# Side-chain swaps in a minibinder against an invertase inhibitor

The starting design was a 64-residue minibinder that laid two of its three helices against a helical face of an invertase inhibitor from the walnut family, Juglandaceae. All structures and binding outcomes described here were computed, not measured.

Target sequence: MKTISKLFFLLFFTLWLHKILAAHGEIPDLIPIACDRTLHKDLCRNNLESDPESIEAVDVHGLTVVAIKQAATNATNIRDYITKLDEGTSDEVVHQCLSDCFQNYEDAIDQLDDSLNALESKRYDDVVTWVTAAMNDALTCDEGFKDQGRQSPLANLRNLFDPLCSIVLSLTNQLKQ

Starting binder sequence: DPPISPADRARVAALIAQIRRHARRINREGPGADPRQRRLLRNALRQLRAVDPGAYERVIRELR

A model of the two together, with the target as the first chain:
Amino acid sequence: MKTISKLFFLLFFTLWLHKILAAHGEIPDLIPIACDRTLHKDLCRNNLESDPESIEAVDVHGLTVVAIKQAATNATNIRDYITKLDEGTSDEVVHQCLSDCFQNYEDAIDQLDDSLNALESKRYDDVVTWVTAAMNDALTCDEGFKDQGRQSPLANLRNLFDPLCSIVLSLTNQLKQ
Amino acid sequence: DPPISPADRARVAALIAQIRRHARRINREGPGADPRQRRLLRNALRQLRAVDPGAYERVIRELR
Repeated sequence: MKTISKLFFLLFFTLWLHKILAAHGEIPDLIPIACDRTLHKDLCRNNLESDPESIEAVDVHGLTVVAIKQAATNATNIRDYITKLDEGTSDEVVHQCLSDCFQNYEDAIDQLDDSLNALESKRYDDVVTWVTAAMNDALTCDEGFKDQGRQSPLANLRNLFDPLCSIVLSLTNQLKQ
Repeated sequence: DPPISPADRARVAALIAQIRRHARRINREGPGADPRQRRLLRNALRQLRAVDPGAYERVIRELR
């Protein structure tokens, strides 16, 4: 009787553990598959795998939501950094360029938010338009410095922002198929 | 085979949206409009003209 009870508990625990492992095994390896179709495979995997919302995503739509939010967070950090740079400058030309860049990244943040709304409505061409507009805002900021014969202090920050937006575009194109 | 690639179409659509945004801000603010919006509008128009001169001409007529 005690020996049978222990075997029954072990069997029940084994079945329960198998159910938990099977539930995890039923989740497709979505992140590597989706990210392998991007131009930034390692960045895509690392950034999405670091976010619990991506790990719990059941389709590419959920991954795209996280990717847009990550791009918007990065743009927000850049905007806040612009404010810090502007407080430290007395050069009127640099101040004007930084003021223009602040507006560029404000618009980029708004456009990435608009892309989330478009994604929810499955308006994928609008997602592409708004994410492309956000990338163009970042470029326009740097070109504004170049137009004044200056080197942009923000150009290195696009080394992350542009790939983040590119990942969103690649994921959105997967949804259009 | 269209003369504009899909990437260029997305770029043109984005530039037109940005131009309209800056123009609406300028109209809302009137004569005292933030000079930053005029600079950004001019920049977006320059970029549109470089990518798609035909779209540029259509947008200029719209803004009149």

The target face was rich in acidic side chains, and the binder met it largely with arginines. On binder helix 1, Arg21 formed salt bridges with target Asp107 and Asp114, and Arg25 with Asp107. Binder Gln18 hydrogen-bonded nearby, while Ala14 and Ala17 rested against a target patch formed by Trp130, Thr132 and Ala133. On helix 2, Arg36, Gln37, Arg39 and Leu40 covered the target from Gln96 to Gln103. Farther along, binder Asn43 and Gln47 met target Thr140, and binder Arg46 paired with target Asp147.

Each design was made from, and compared with, the best one so far, called the reference. All swaps were in the binder.

## Design 1: Q18N

Owing to Q18N, the complex was predicted to weaken greatly. Binder Gln18 had lain against target Ala133 and hydrogen-bonded to its backbone, as well as to Asn136 and Asp137. Asparagine keeps the amide but is one methylene shorter, so in this setting it may have fallen short of those partners. The variant could not be placed reliably on the target, which left that explanation unconfirmed.

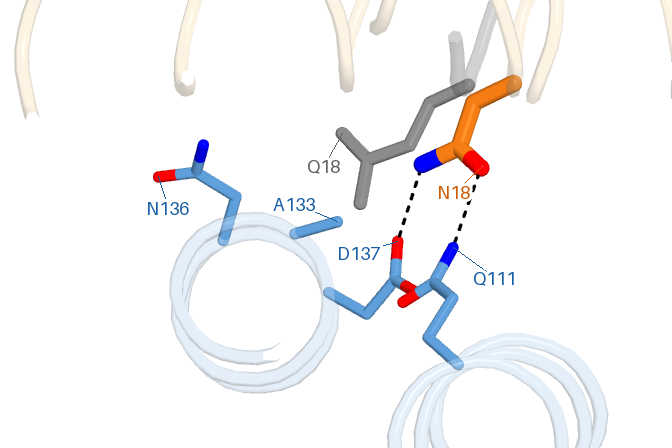
The Q18N swap, with the old side chain in gray, the new one in orange, and target Gln111, Ala133, Asn136 and Asp137 in blue. The close-ups each come from a single predicted structure, whose polar contacts are dashed; the text counts only contacts that most of the models share.

## Design 2: Q18N/Q37E

Checked in silico, Q18N/Q37E looked like a large downgrade. Besides shortening residue 18, it altered binder Gln37, which had hydrogen-bonded to target Gln103. Glutamate brings a negative charge that an acidic surface might repel, but no dependable binding geometry emerged, and Q18N alone had already been very costly.

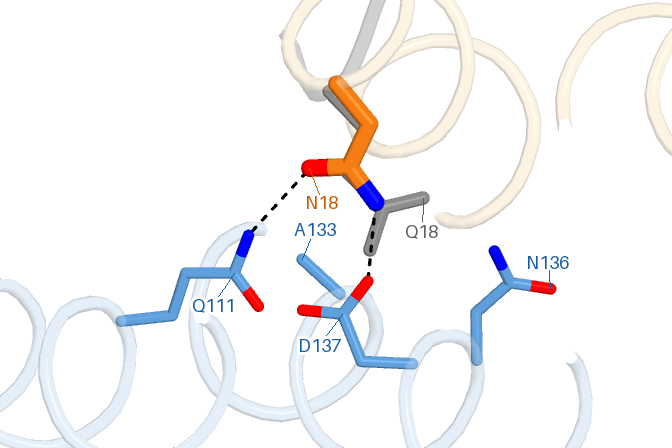
The Q18N swap of design 2, with target Gln111, Ala133, Asn136 and Asp137.

## Design 3: I16V/Q18N

The binder with I16V/Q18N was a weaker predicted hit than the reference. Binder Ile16 had made no steady contact with the target, so disruption of the Gln18 hydrogen bonds again seemed the likelier cause. The drop was smaller than with Q18N alone, a difference the uncertain model could not explain.

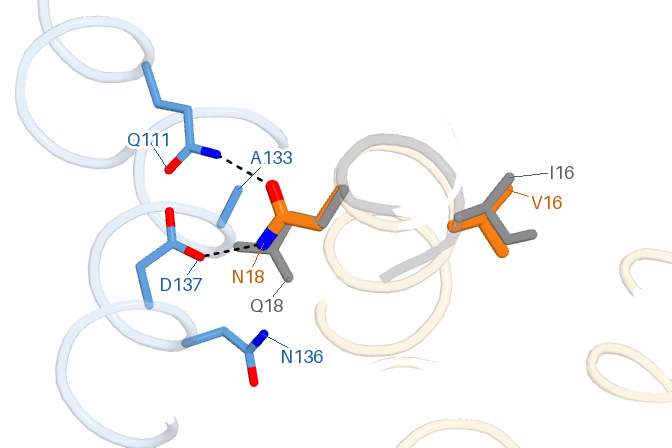
The I16V and Q18N swaps, with target Gln111, Ala133, Asn136 and Asp137.

## Design 4: R21S

The predicted effect of R21S on binding was a large reduction. Binder Arg21 had bridged target Asp107 and Asp114 while lying against Gln111. Serine has neither the charge nor the reach to do this, which probably accounted for the loss, although the variant's position on the target remained unresolved.

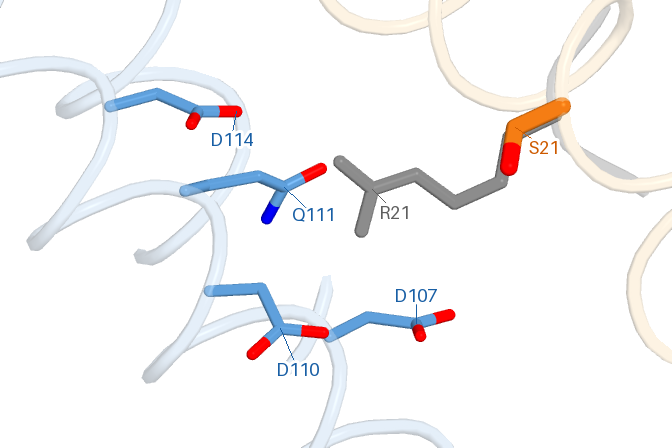
The R21S variant laid onto the earlier design's pose, with target Asp107, Asp110, Gln111 and Asp114.

## Design 5: R11Q

Modeling placed R11Q far below the reference. Binder Arg11, on helix 1, had only grazed target Thr132, Asn136 and Leu139, and the glutamine variant found no well-defined placement. Such light contacts did not explain so large a loss. Longer-range attraction between the arginine and the acidic face was one possibility.

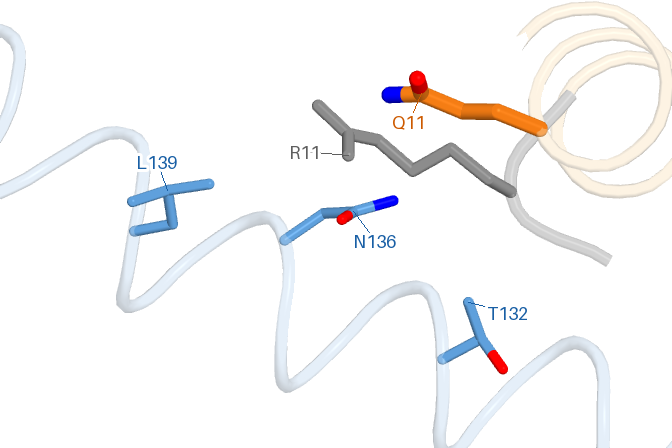
The R11Q swap, with target Thr132, Asn136 and Leu139.

## Design 6: R36Q

Carrying R36Q, the binder formed a weaker predicted interaction than the reference did. Like the arginine, Gln36 hydrogen-bonded to the side chain and backbone of target Ser99 and lay against Asp100, to which it added a hydrogen bond. Binder Ala14 also gained contact with target Thr129. However, target Gln103 lost both its packing with residue 36 and its hydrogen bond to binder Gln37. These losses, with the removal of a positive charge beside Asp100, apparently outweighed the gains.

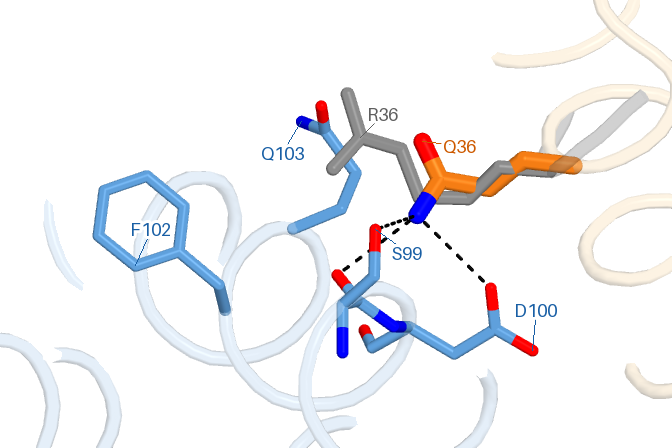
The R36Q swap, with target Ser99, Asp100, Phe102 and Gln103.

## Design 7: Q47R

Owing to Q47R, the modeled complex strengthened. On helix 2, Gln47 had hydrogen-bonded to target Thr140, whereas Arg47 lay along target Glu143 and formed salt bridges with it and Asp147. A long, positive side chain seemed well matched to these acids, which sit one helical turn apart.

Helix 1 adjusted too. Binder Arg11 gained a salt bridge to target Glu143, and binder Gln18 a hydrogen bond to Thr140. Binder Ala14 moved from target Thr132 and Ala133 to Asn136, and Ala17 lost touch with target Trp130. Q47R was carried forward, and this design became the reference.

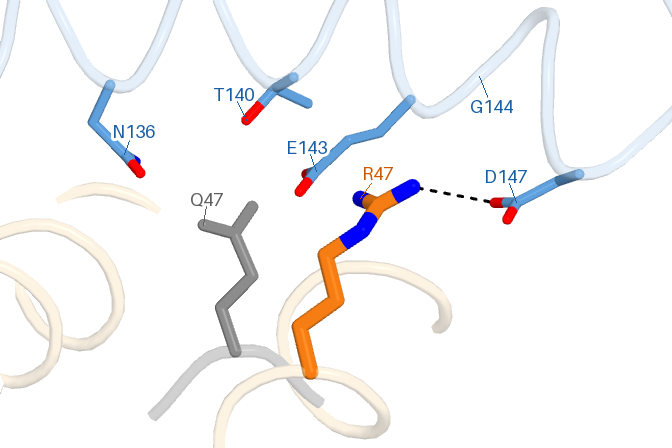
The Q47R swap, with target Asn136, Thr140, Glu143, Gly144 and Asp147.

## Design 8: R46K/R47P

In silico, R46K/R47P looked like a severe downgrade. Binder Lys46 preserved the salt bridge to target Asp147, but Pro47 gave up the arginine's links to Glu143 and Asp147 and made no lasting contact. Proline also lacks the backbone hydrogen that a helix uses for bonding. It was the likelier culprit, though the swaps were not tested separately.

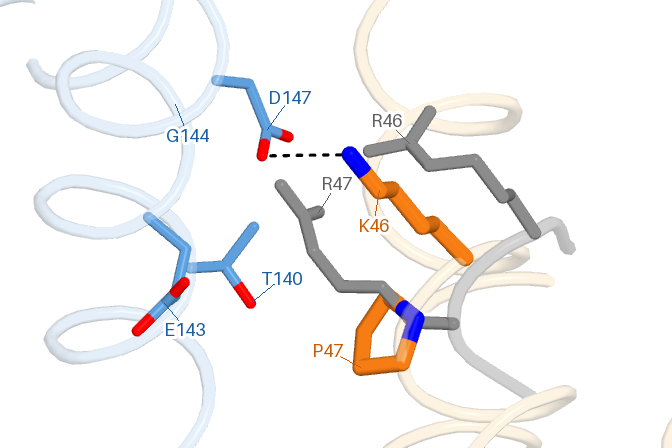
The R46K and R47P swaps, with target Thr140, Glu143, Gly144 and Asp147.

## Design 9: N43L

With N43L, the binder was a weaker predicted hit than the reference. Asn43, on helix 2, had only brushed target Asp147, and Leu43 made similarly faint contact with Thr140, Gly144 and Asp147. The contacts offered little explanation, although a hydrophobic group may have been poorly suited to these polar surroundings.

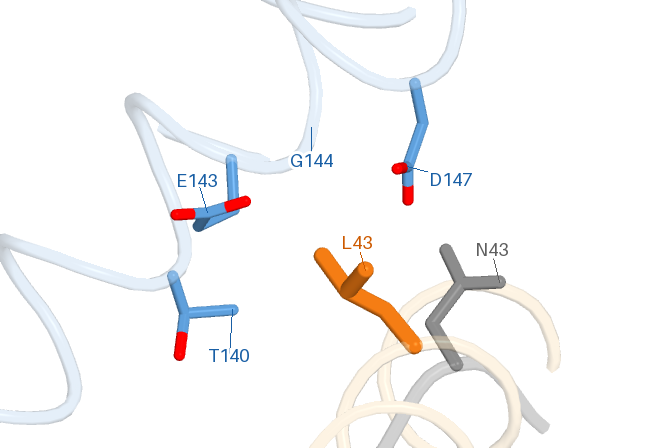
The N43L swap, with target Thr140, Glu143, Gly144 and Asp147.

## Design 10: A17I/Q18N

The computed effect of A17I/Q18N, judged against the reference, was an improvement in binding. Binder Ile17 reached target Trp130, which alanine had ceased to touch, setting a branched hydrophobic group against the aromatic ring. Binder Asn18 kept the hydrogen bond to target Asp137 and exchanged Thr140 for Gln111. Binder Arg21 also gained a salt bridge to target Asp110.

Q18N had been harmful in the starting design, so its effect appeared to depend on context. Ile17, Arg47 or both may have seated helix 1 where the shorter amide could find partners. Neither new swap was tested alone on this background, so the credit belonged to the pair. Both joined Q47R in the new reference.

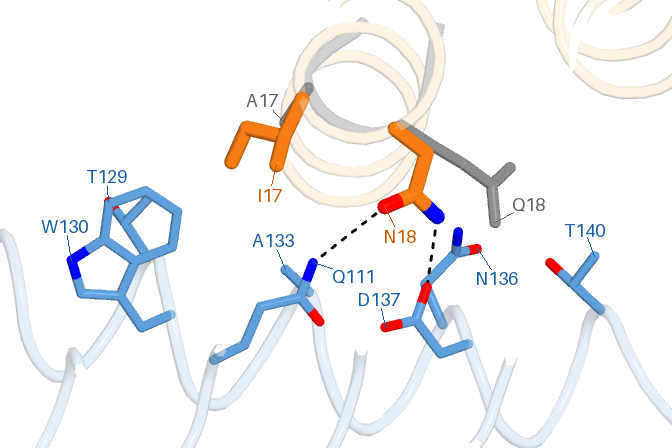
The A17I and Q18N swaps, with target residues including Gln111, Trp130, Asp137 and Thr140.

## Design 11: R11Q/A33N

The calculations put R11Q/A33N far below the reference. Binder Gln11 lost the arginine's salt bridge to target Glu143 and merely skimmed Thr132 and Asn136. Elsewhere, the bridge from binder Arg21 to target Asp110 disappeared. Residue 33, in a binder loop, had no stable target contact before or after, so suspicion fell mainly on R11Q.

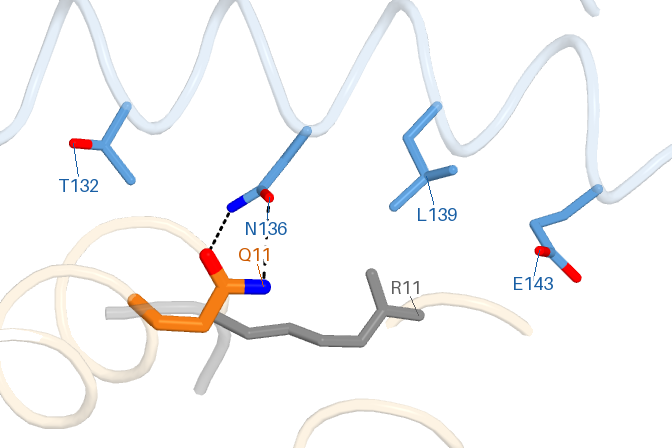
The R11Q swap of design 11, with target Thr132, Asn136, Leu139 and Glu143.

## Design 12: N43L

Carrying N43L on the updated background, the binder was predicted to interact far more weakly than the reference. Leu43 settled against target Thr140, where Asn43 had made no persistent contact. Meanwhile, binder Ala14 shifted from target Asn136 to Thr132, and binder Arg21 and Arg39 lost their packing against target Asp107 and Asp100, respectively. The new local contact may have come at the expense of the wider fit.

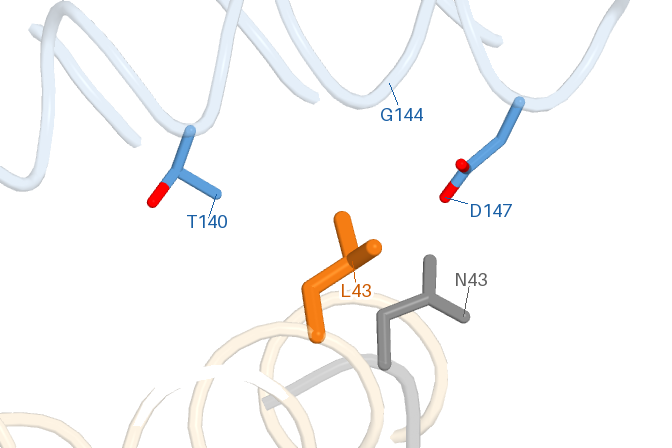
The N43L swap, with target Thr140, Gly144 and Asp147.

## Design 13: R11Q

Owing to R11Q alone, the modeled complex weakened sharply. The salt bridge from residue 11 to target Glu143 vanished, and binder Arg39 and Leu40 lost packing against target Asp100. A new hydrogen bond from binder Arg47 to target Thr140 did not compensate. R11Q therefore sufficed for a large loss without A33N, plausibly because a neutral amide cannot replace a charge pair.

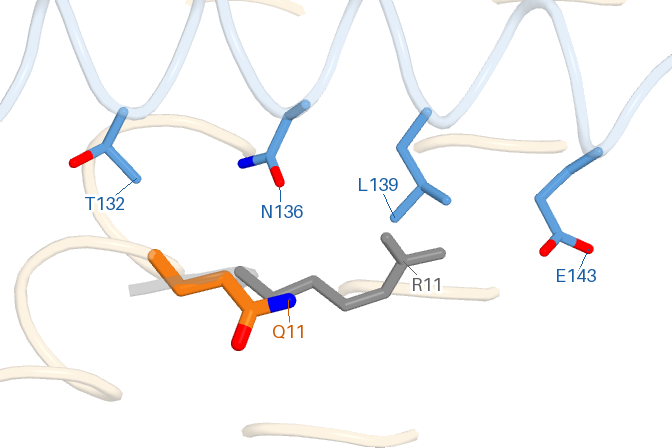
The R11Q swap of design 13, with target Thr132, Asn136, Leu139 and Glu143.

## Design 14: L40F

Checked computationally, L40F looked like a major downgrade. On helix 2, Phe40 touched target Asp100 and Gln103 as leucine had, but its neighbors suffered. Binder Arg36 and Gln37 lost their contacts with Gln103, and Arg39 its packing against Asp100. The bulkier, rigid ring probably crowded a site that leucine already filled.

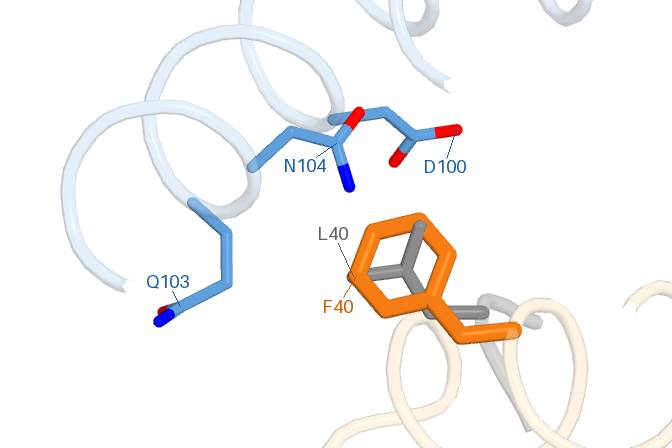
The L40F swap, with target Asp100, Gln103 and Asn104.

## Design 15: R25I

The binder with R25I was predicted to be a weaker hit than the reference. Arg25 had formed a salt bridge with target Asp107, whereas the shorter, uncharged Ile25 did not engage the target steadily. Binder Arg21 gained packing against target Asp110, apparently too little to offset the missing charge pair.

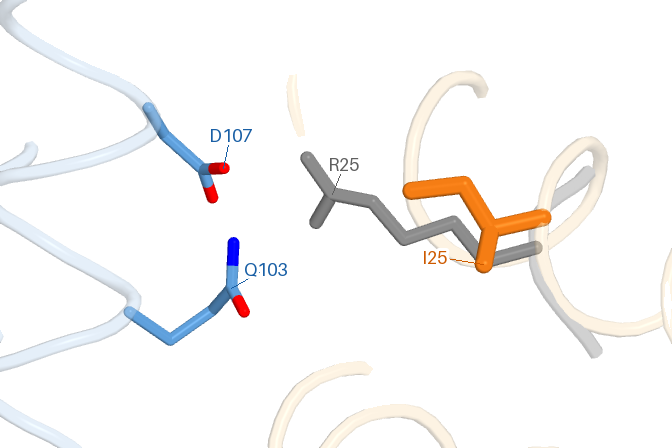
The R25I swap, with target Gln103 and Asp107.

## Design 16: R11Q/E57D

The expected effect of R11Q/E57D on binding was a large reduction. Binder Gln11 again lacked the bridge to target Glu143. Binder Arg47 gained hydrogen bonds to target Asn136 and Thr140 but no longer lay along Glu143. Residue 57, on binder helix 3, had no sustained target contact in either form, and R11Q alone could account for the result.

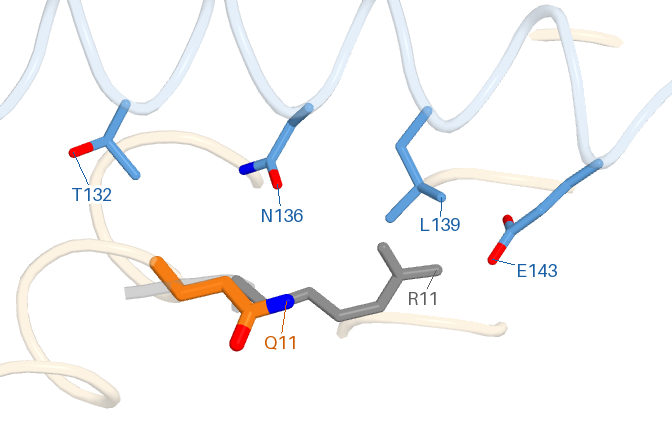
The R11Q swap of design 16, with target Thr132, Asn136, Leu139 and Glu143.

## Design 17: R11K/L40F

Modeling ranked R11K/L40F far below the reference. Binder Lys11 kept a positive charge but made no bridge to target Glu143, only grazing Thr132 and Asn136. Binder Phe40 added contact with target Asn104, yet binder Gln37 lost its hydrogen bond to Gln103, and Arg21 its bridge to target Asp110. Arginine's greater reach may have mattered at position 11, but L40F was already very costly alone, so the cost of lysine could not be isolated.

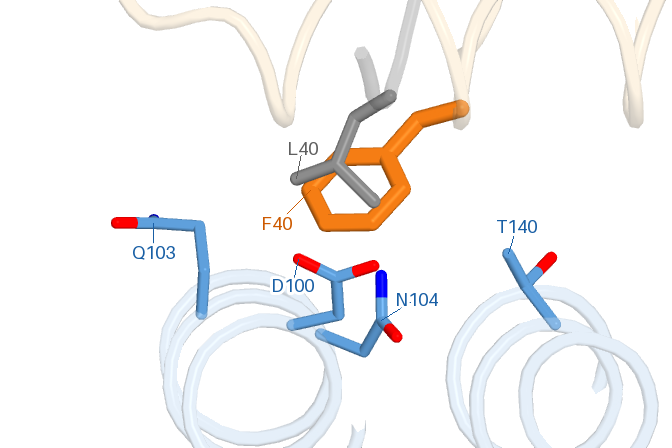
The L40F swap of design 17, with target Asp100, Gln103, Asn104 and Thr140.

## The final design: A17I/Q18N/Q47R

Design 10 was the best overall. It was predicted to bind far better than the starting design, and its interface was modeled with confidence.

Final binder sequence: DPPISPADRARVAALIINIRRHARRINREGPGADPRQRRLLRNALRRLRAVDPGAYERVIRELR

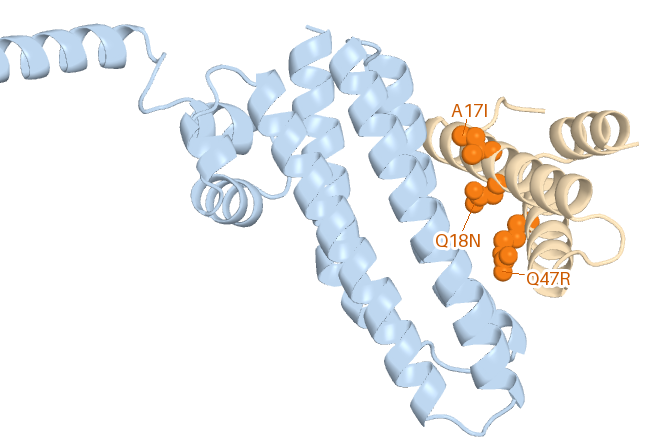
The whole final complex, with the target in pale blue, the binder in pale orange, and the A17I, Q18N and Q47R side chains as orange spheres.

## What this target wants from a binder

Above all, the predictions favored long, positive side chains facing the target's acids. Binder Arg11 and Arg47 paired with target Glu143, Arg46 and Arg47 with Asp147, Arg21 with Asp110, Arg25 with Asp107, and Arg39 with Asp100.

On helix 1, they favored a hydrophobic Ile17 against target Trp130 together with a short amide, Asn18, bonding to target Gln111 and Asp137. This pair was tested only with Arg47 present. Nearby, the small binder Ala14, never varied, rested against target Ala133 and Asn136. On helix 2, the preferred arrangement kept Arg36 bonded to target Ser99, Gln37 bonded to target Gln103, and a medium-sized Leu40 against target Asp100 and Gln103.

The predictions disfavored uncharged replacements for the binder's arginines at 11, 21, 25 and 36, phenylalanine at 40, leucine at 43, and probably proline at 47. They also disfavored shortening Gln18 in the starting background, so that swap is best judged together with the residues around it.